A phenylalanine in a surface loop is the landmark of this site, and the starting nanobody surrounds it with side chains from CDR1 and CDR2. The target is an MPN domain-containing protein from Planctomycetota, possibly just one domain of it. All structures and effects on binding here are a prediction model's best guesses, and none has been measured.

Target sequence: MLVISAQAVAKIIEEAQRAYPHEGCGMLVGRREGEDFVVTEAPTAANENTDRPKVWYDLSPEDQLRISRDAQKRGLDVIGYYHSHPDHPAAPSEGDRSRAFGSFVYVIASVEKGKYKVMTAWTLDDEMAFPEHTAKFTRVEIK

Starting nanobody: QVQLQESGGGLVQAGGSLRLSCAASGNLLDFKNMGWYRQAPGKEREFVAAIHLLGRTKYADSVKGRFTISRDNAKNTVYLQMNSLKPEDTAVYYCASLDSGYWGQGTQVTVSS

This is the structural model for those sequences.
Amino acid sequence: MLVISAQAVAKIIEEAQRAYPHEGCGMLVGRREGEDFVVTEAPTAANENTDRPKVWYDLSPEDQLRISRDAQKRGLDVIGYYHSHPDHPAAPSEGDRSRAFGSFVYVIASVEKGKYKVMTAWTLDDEMAFPEHTAKFTRVEIK
Amino acid sequence: QVQLQESGGGLVQAGGSLRLSCAASGNLLDFKNMGWYRQAPGKEREFVAAIHLLGRTKYADSVKGRFTISRDNAKNTVYLQMNSLKPEDTAVYYCASLDSGYWGQGTQVTVSS
Repeated sequence: MLVISAQAVAKIIEEAQRAYPHEGCGMLVGRREGEDFVVTEAPTAANENTDRPKVWYDLSPEDQLRISRDAQKRGLDVIGYYHSHPDHPAAPSEGDRSRAFGSFVYVIASVEKGKYKVMTAWTLDDEMAFPEHTAKFTRVEIK
Repeated sequence: QVQLQESGGGLVQAGGSLRLSCAASGNLLDFKNMGWYRQAPGKEREFVAAIHLLGRTKYADSVKGRFTISRDNAKNTVYLQMNSLKPEDTAVYYCASLDSGYWGQGTQVTVSS
């Protein structure tokens, strides 16, 4: 289950709409509680000079490492990622699957004509050898 | 230009250990998800281990508890520590960037009984 704060939801929606007609993306910061993902923050890693030519999941590794270290100093961790699908359903594509890593939760937000519509959450089944194309996304309930 | 270079392969007796290295030259953006695969003669290439930029790992069942994947992001290098080696571990081992589809040339590991 994904438990996500209103602040993090608002940040995801803001970034998804800001990036339209391109994919917005960022990270999910929080804690694992048993099988649940408890997300309290949704920082973006896109640098301030970055344009929308970036195609999905184009987060700077240096920014990801910095965000991870900063979260850990606060007793939190990076537990997932989010991105948006401009003018497409909030469902994983083959590209999303091929870049996903088990143990993370993935949130996809759909944006139609610049307006947020719906978000979904997904995990990979962890019984398949990563990163083979046989792993499948499983829908996670958002609360 | 992106290159992956494996090293550390060789001949080792069963029960022994080897440590493979994979040096990546290029932008770390192309090397967020890194992995090791292996291919024995006459067999399909199979997954061994993977590591995420932030340190999360996955292992094939056949190597869990014996192999450890790790990375040094400052050196842009991924390692595979292989302990308790068995003759069935004999293969060419390939390093791969799973984000970008780049593969190394491979390094031979031979485990004698």

Residues are numbered sequentially along each chain, without an antibody numbering scheme. The landmark is the target's Phe101, with Phe104 and Tyr81 nearby. The site also includes a helix carrying Pro61, Gln64 and Leu65, and a loop carrying Glu127, Met128 and Phe130. Each design edits the parent sequence, meaning the best binder found up to that point, and is compared with it.

If the binder takes on His52 to Met and Arg56 to Ile, its engagement with the target will likely be severely impaired. In the parent, these CDR2 residues both lie against the target's Phe101 and Phe104. His52 also meets Tyr81, while Arg56 forms a salt bridge with Asp77 and hydrogen bonds with Ser103 and the Val78 backbone. The hydrophobic replacements cannot supply those polar bonds, but the variant has no reliable docking position, and neither edit can be blamed alone.

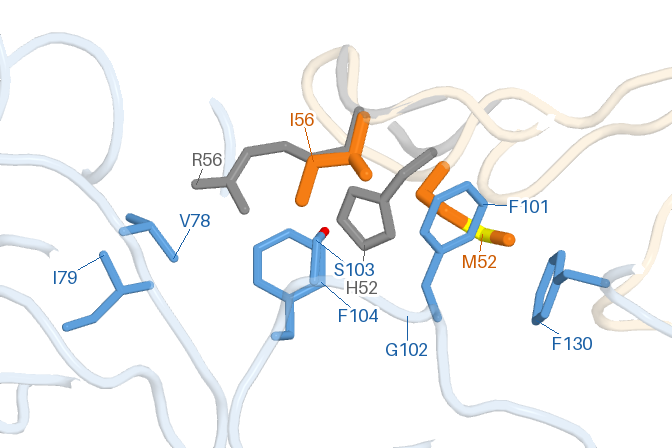
His52 to Met and Arg56 to Ile, overlaid on the parent's pose, with old side chains in gray, new ones in orange, and target residues including Val78, Phe101 and Phe104 in blue. These views use one predicted model apiece and draw its polar contacts as dashes; a bond that most other predictions lack is treated as absent in the text.

Leu28 to Phe is predicted to bind far more weakly than the parent sequence. This CDR1 leucine has no consistent contact with the target, yet the model cannot place the variant with confidence. The contacts offer no explanation, though a bulky ring might disturb the loop's shape.

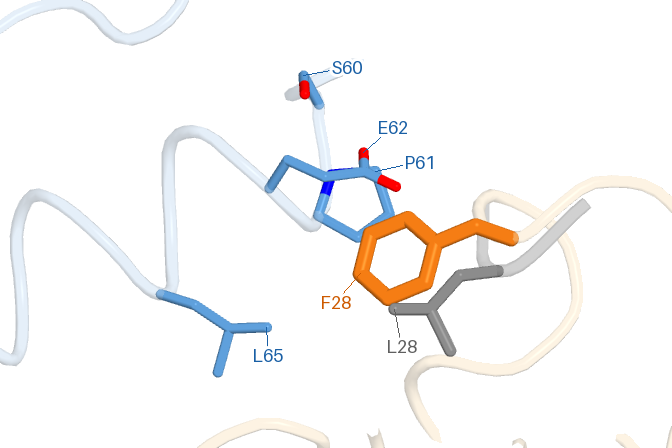
Leu28 to Phe, overlaid on the parent's pose, with the target's Pro61, Glu62 and Leu65.

The Ala50 to Asp variant behaves in the model as a badly compromised binder. Ala50, in CDR2, rests against the target's Phe101, and with aspartate no dependable complex emerges. Burying a carboxylate against an aromatic ring probably costs it its water without offering a polar partner in return.

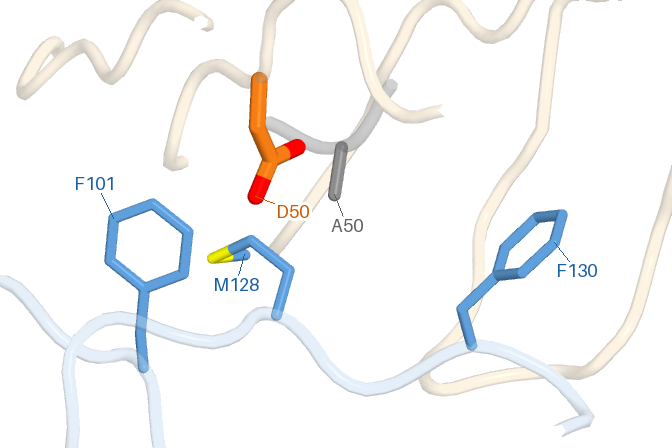
Ala50 to Asp, with the target's Phe101, Met128 and Phe130.

With Ile51 to Phe, engagement will likely be greatly impaired. This CDR2 isoleucine only grazes the target's Phe101, and the variant's placement is uncertain. In nanobodies this position usually points into the fold, so a larger side chain may distort the support for the loop.

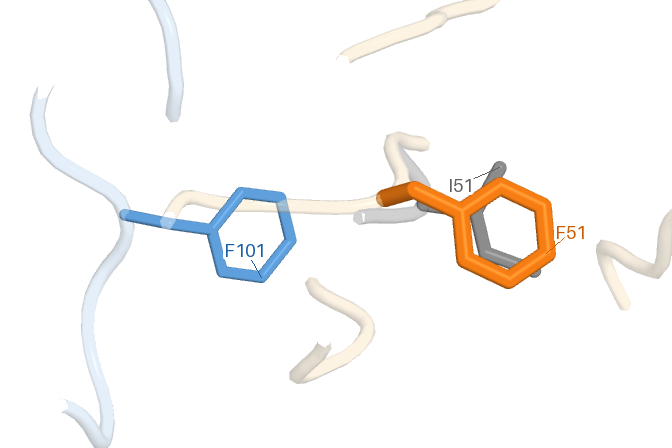
Ile51 to Phe, overlaid on the parent's pose, with the target's Phe101.

Asp99 to Glu comes out stronger than the parent in the prediction. The CDR3 aspartate hardly reaches the target's Arg99, whereas glutamate lies against it. The extra methylene plausibly brings the acid closer to this basic residue, although no salt bridge appears between them. Elsewhere, the binder's Lys32 gains a salt bridge to the target's Asp58, and the binder's Phe47 meets His133. Glu99 is carried forward.

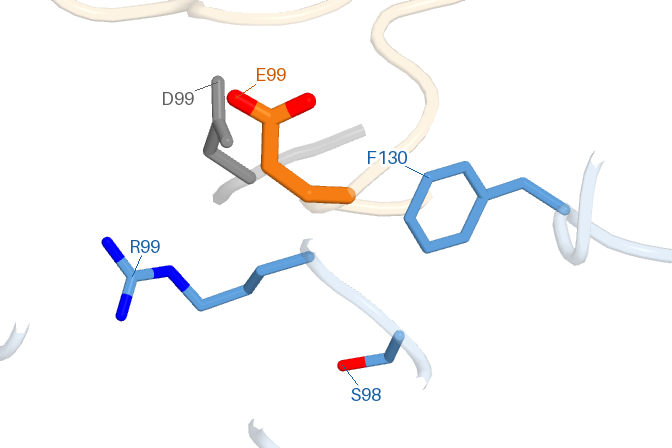
Asp99 to Glu, with the target's Ser98, Arg99 and Phe130.

The design combining Asn33 to Ile and Leu98 to Arg is modelled as an improved binder. In CDR1, Ile33 gives up asparagine's hydrogen bond to the backbone of the target's Arg99 but stays against Phe101, a suitable partner for a hydrophobic side chain. In CDR3, Arg98 leaves the leucine's place against Phe130, hydrogen bonds to the Ala100 backbone and lies along Met128.

The binder's framework residues Tyr37 and Trp103 now cover Phe130, and its Lys58 reaches Met128. The recently gained contacts with the target's Asp58 and His133 disappear. This comparison cannot divide the credit between the edits, and both enter the parent sequence.

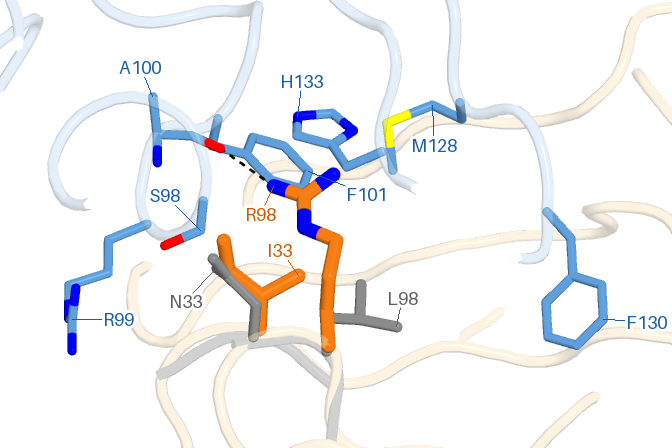
Asn33 to Ile and Leu98 to Arg, with the target's Arg99, Ala100, Phe101, Met128 and Phe130.

If the binder acquires His52 to Phe and Arg56 to Tyr, its engagement is expected to fall sharply. Phe52 touches the same aromatic target residues as histidine, and Tyr56 keeps both the hydrogen bond to the Val78 backbone and the contacts with Phe101 and Phe104. The contacts therefore do not explain the loss. Histidine's polarity or arginine's charge may matter, but the paired edits cannot tell us which.

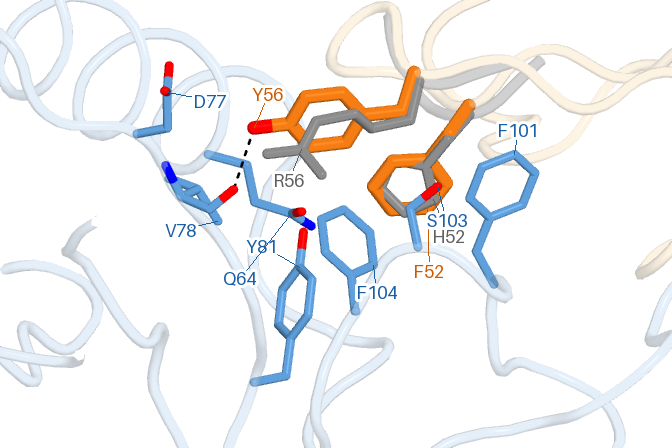
His52 to Phe and Arg56 to Tyr, with the target's Val78, Tyr81, Phe101 and Phe104.

Against the parent, Leu53 to Ala is computed to be much weaker. This CDR2 leucine spans Pro61, Gln64 and Leu65 on the target's helix, while alanine merely brushes Leu65. The binder's Lys58 also loses Met128. A methyl group seems too short to cover this largely nonpolar surface.

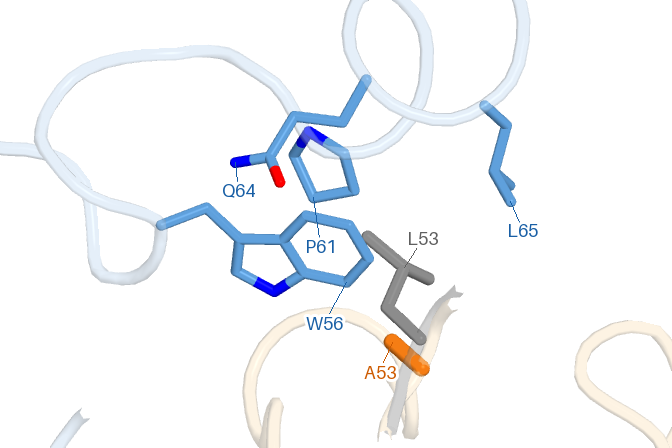
Leu53 to Ala, with the target's Trp56, Pro61, Gln64 and Leu65.

The Thr57 to Ser variant is predicted to behave much like the parent. Either residue at this CDR2 position only skims the target's Phe101, so threonine's methyl group apparently contributes little. The parent keeps Thr57.

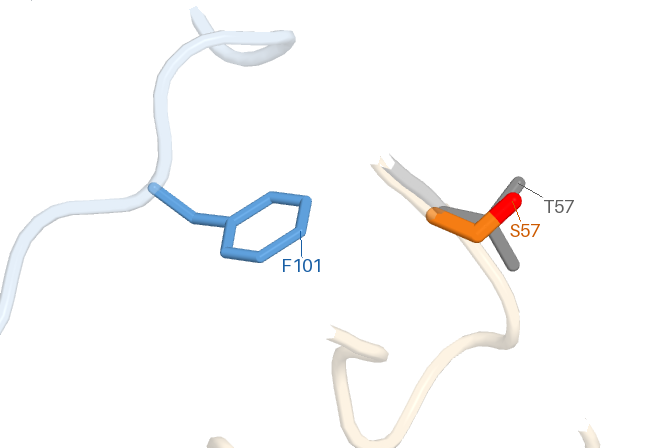
Thr57 to Ser, with the target's Phe101.

With Leu54 to Phe and Arg56 to Leu, engagement will likely be much impaired. Leu54, in CDR2, sits among the target's Gln64, Leu65, Val78 and Phe104, and phenylalanine extends this to Met27 and Ser68. Leu56 stays against Phe101 and Phe104 but loses the hydrogen bond to Val78. The binder's His52, Leu53 and Lys58 lose Tyr81, Gln64 and Met128, respectively. The larger ring may displace its neighbors, or the missing bond may loosen the loop; either way, broader contact at one position does not ensure a better interface.

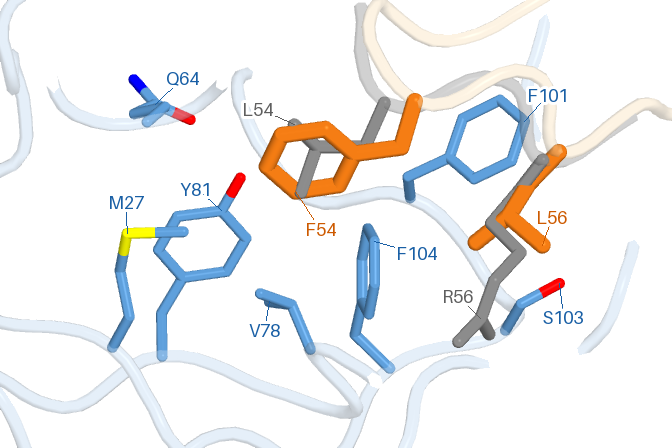
Leu54 to Phe and Arg56 to Leu, with the target's Met27, Gln64, Val78, Phe101 and Phe104.

Leu54 to Tyr, on its own, is far weaker than the parent in the model. The leucine's snug position between the target's helix and Val78 gives way to a complex that cannot be confidently positioned. Arg56 is intact here, so the result suggests that position 54 itself has little room for a large ring with a polar tip.

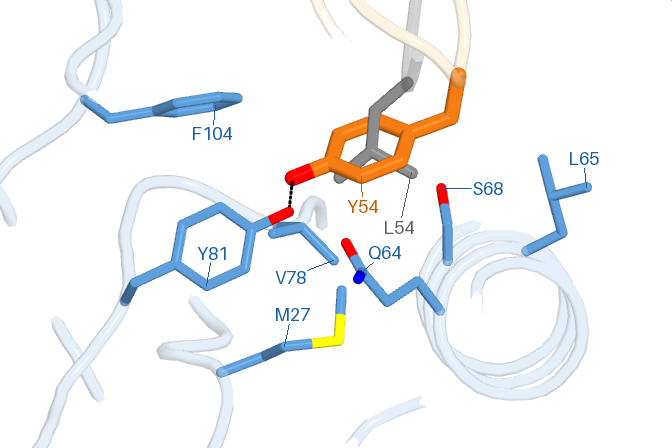
Leu54 to Tyr, with the target's Met27, Leu65, Ser68, Val78 and Phe104.

The Lys32 to Leu variant emerges as a better predicted binder. In the current parent, this CDR1 lysine has already lost its salt bridge and makes only glancing contact with the target's Trp56 and Gln64. Leucine settles against the target's Arg99, probably because it can use the arginine's hydrocarbon stem without bringing a like charge. The binder's Lys58 gains contact with Glu127, and its Glu99 with the target's Ser98. Leu32 joins the parent sequence.

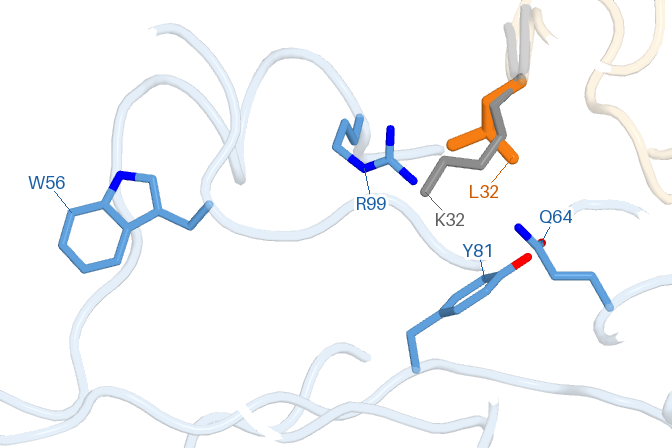
Lys32 to Leu, with the target's Trp56, Gln64, Tyr81 and Arg99.

If the binder reverts Ile33 to Asn, its engagement will likely be impaired. Asparagine restores the hydrogen bond to the backbone of the target's Arg99 but gives up isoleucine's packing against Arg99 and Phe101. The binder's Leu32 and Glu99 also lose their hold on this stretch, although Leu28 picks up Pro61. This design isolates position 33: in the present background, hydrophobic coverage appears to be worth more than the hydrogen bond. Ile33 stays.

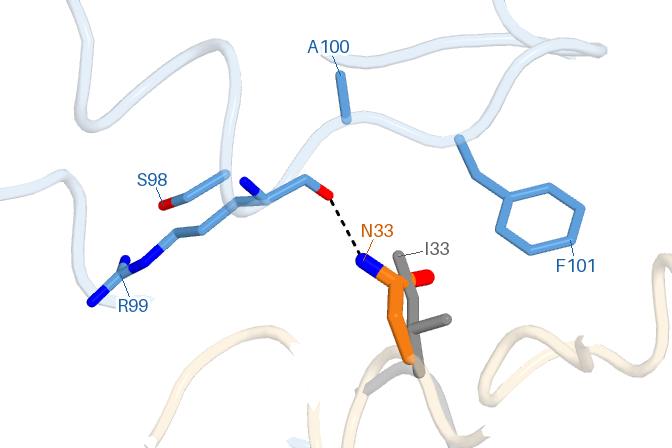
Ile33 to Asn, with the target's Ser98, Arg99, Ala100 and Phe101.

Thr57 to Asn and the parent are predicted to be about equivalent. The amide stays at the fringe of the target's Phe101, just as threonine does. A contact between the binder's Leu54 and the target's Phe104 reappears without evident benefit, and the edit is not kept.

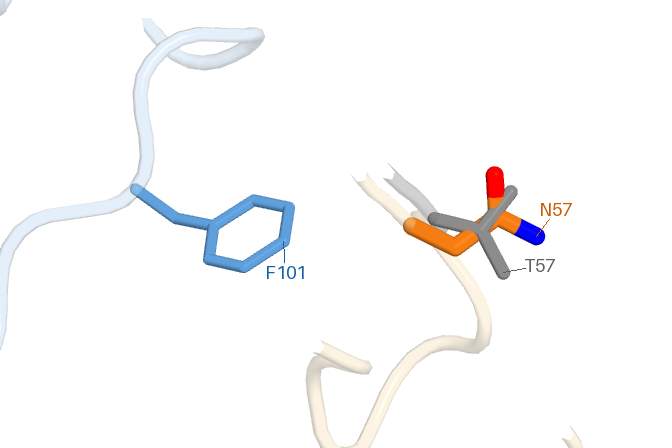
Thr57 to Asn, with the target's Phe101.

The Lys58 to Trp variant is modelled as a seriously compromised binder. This CDR2 lysine runs along the target's Phe101 and Met128 and forms a salt bridge with Glu127. Tryptophan keeps the hydrophobic contacts but loses Glu127, and the nanobody shifts on the target. The binder's Leu32 comes off Arg99, His52 leaves Tyr81, and Phe47 replaces Arg45 against Phe130. The position seems to suit a slender, flexible chain with a positive tip.

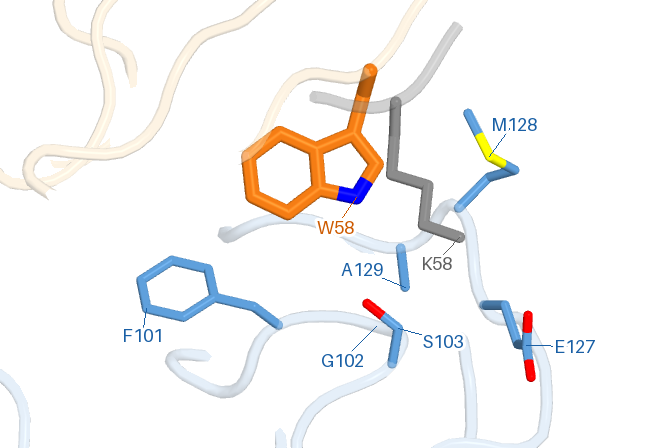
Lys58 to Trp, with the target's Phe101, Glu127 and Met128.

With Leu54 to His and Arg56 to Ser, engagement is expected to suffer greatly. His54 keeps Val78 and meets Ser68 and Phe104, but leaves the target's Gln64 and Leu65. Ser56 retains only Phe104, losing Phe101 and the hydrogen bonds to Val78 and Ser103. The binder's Leu32 and Glu99 lose their contacts too. A polar ring in a greasy recess and a side chain too short for its partners are both plausible causes.

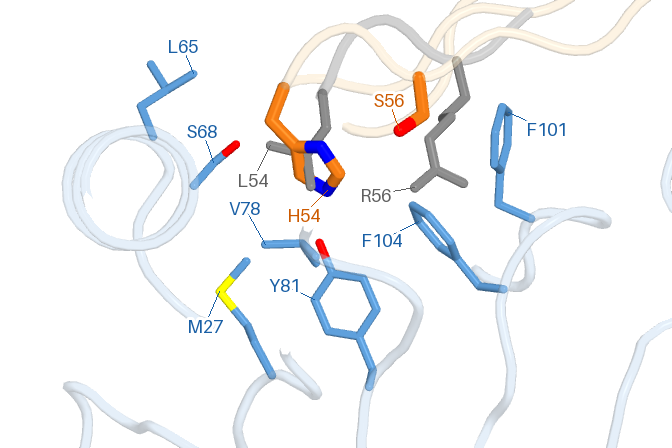
Leu54 to His and Arg56 to Ser, with the target's Leu65, Ser68, Val78, Phe101 and Phe104.

Thr57 to Val is computed to be roughly level with the parent. Swapping the hydroxyl for a methyl leaves the same faint contact with the target's Phe101, and contacts around Phe130 rearrange without a clear net effect. Like serine and asparagine, valine suggests that this position tolerates small residues of differing polarity. Thr57 remains.

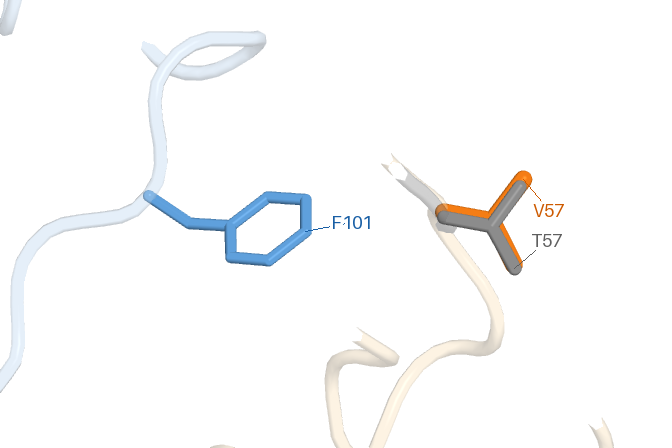
Thr57 to Val, with the target's Phe101.

The best design overall carries Lys32 to Leu, Asn33 to Ile, Leu98 to Arg and Asp99 to Glu. It is predicted to bind far better than the starting nanobody, with a confidently modelled interface.

Final nanobody: QVQLQESGGGLVQAGGSLRLSCAASGNLLDFLIMGWYRQAPGKEREFVAAIHLLGRTKYADSVKGRFTISRDNAKNTVYLQMNSLKPEDTAVYYCASRESGYWGQGTQVTVSS

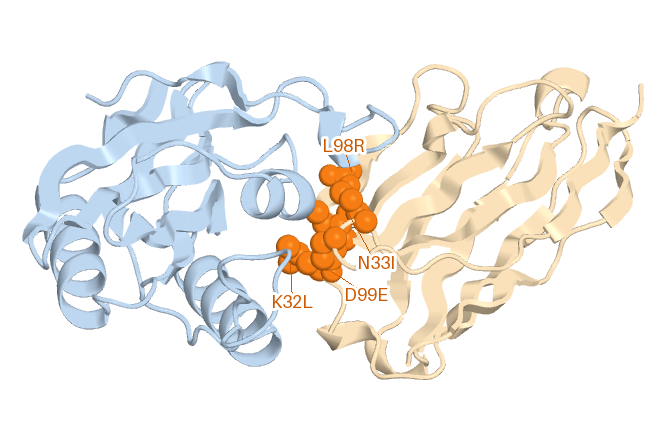
The whole final complex, with the target in pale blue, the binder in pale orange and the side chains that differ from the start as orange spheres.

For this target, the predictions favor keeping the binder's CDR2 as it is. Small, nonpolar Ala50 rests on the target's Phe101, and His52 sits among Tyr81, Phe101 and Phe104. Leucines at 53 and 54 cover the target's helix and Val78. Long, positive side chains at 56 and 58 lie along Phe101 while making polar bonds, Arg56 to Val78 and Ser103 and Lys58 to Glu127. The evidence for His52 and Arg56 comes only from paired edits.

Around that core, the predictions favor aliphatic residues at binder positions 32 and 33, covering the target's Arg99 and Phe101, and glutamate over aspartate at binder position 99. The binder's Arg98 bonds to the backbone of Ala100 and Glu127, though its own contribution is not isolated. Framework residues Tyr37, Arg45, Phe47 and Trp103 cover the target's Met128 and Phe130, and binder position 57 tolerates modest changes.

The modelled outcomes argue against an acid at binder position 50, shortening Leu53, replacing Arg56, and placing large aromatic rings at 28, 51, 54 or 58, even where the original residue hardly meets the target.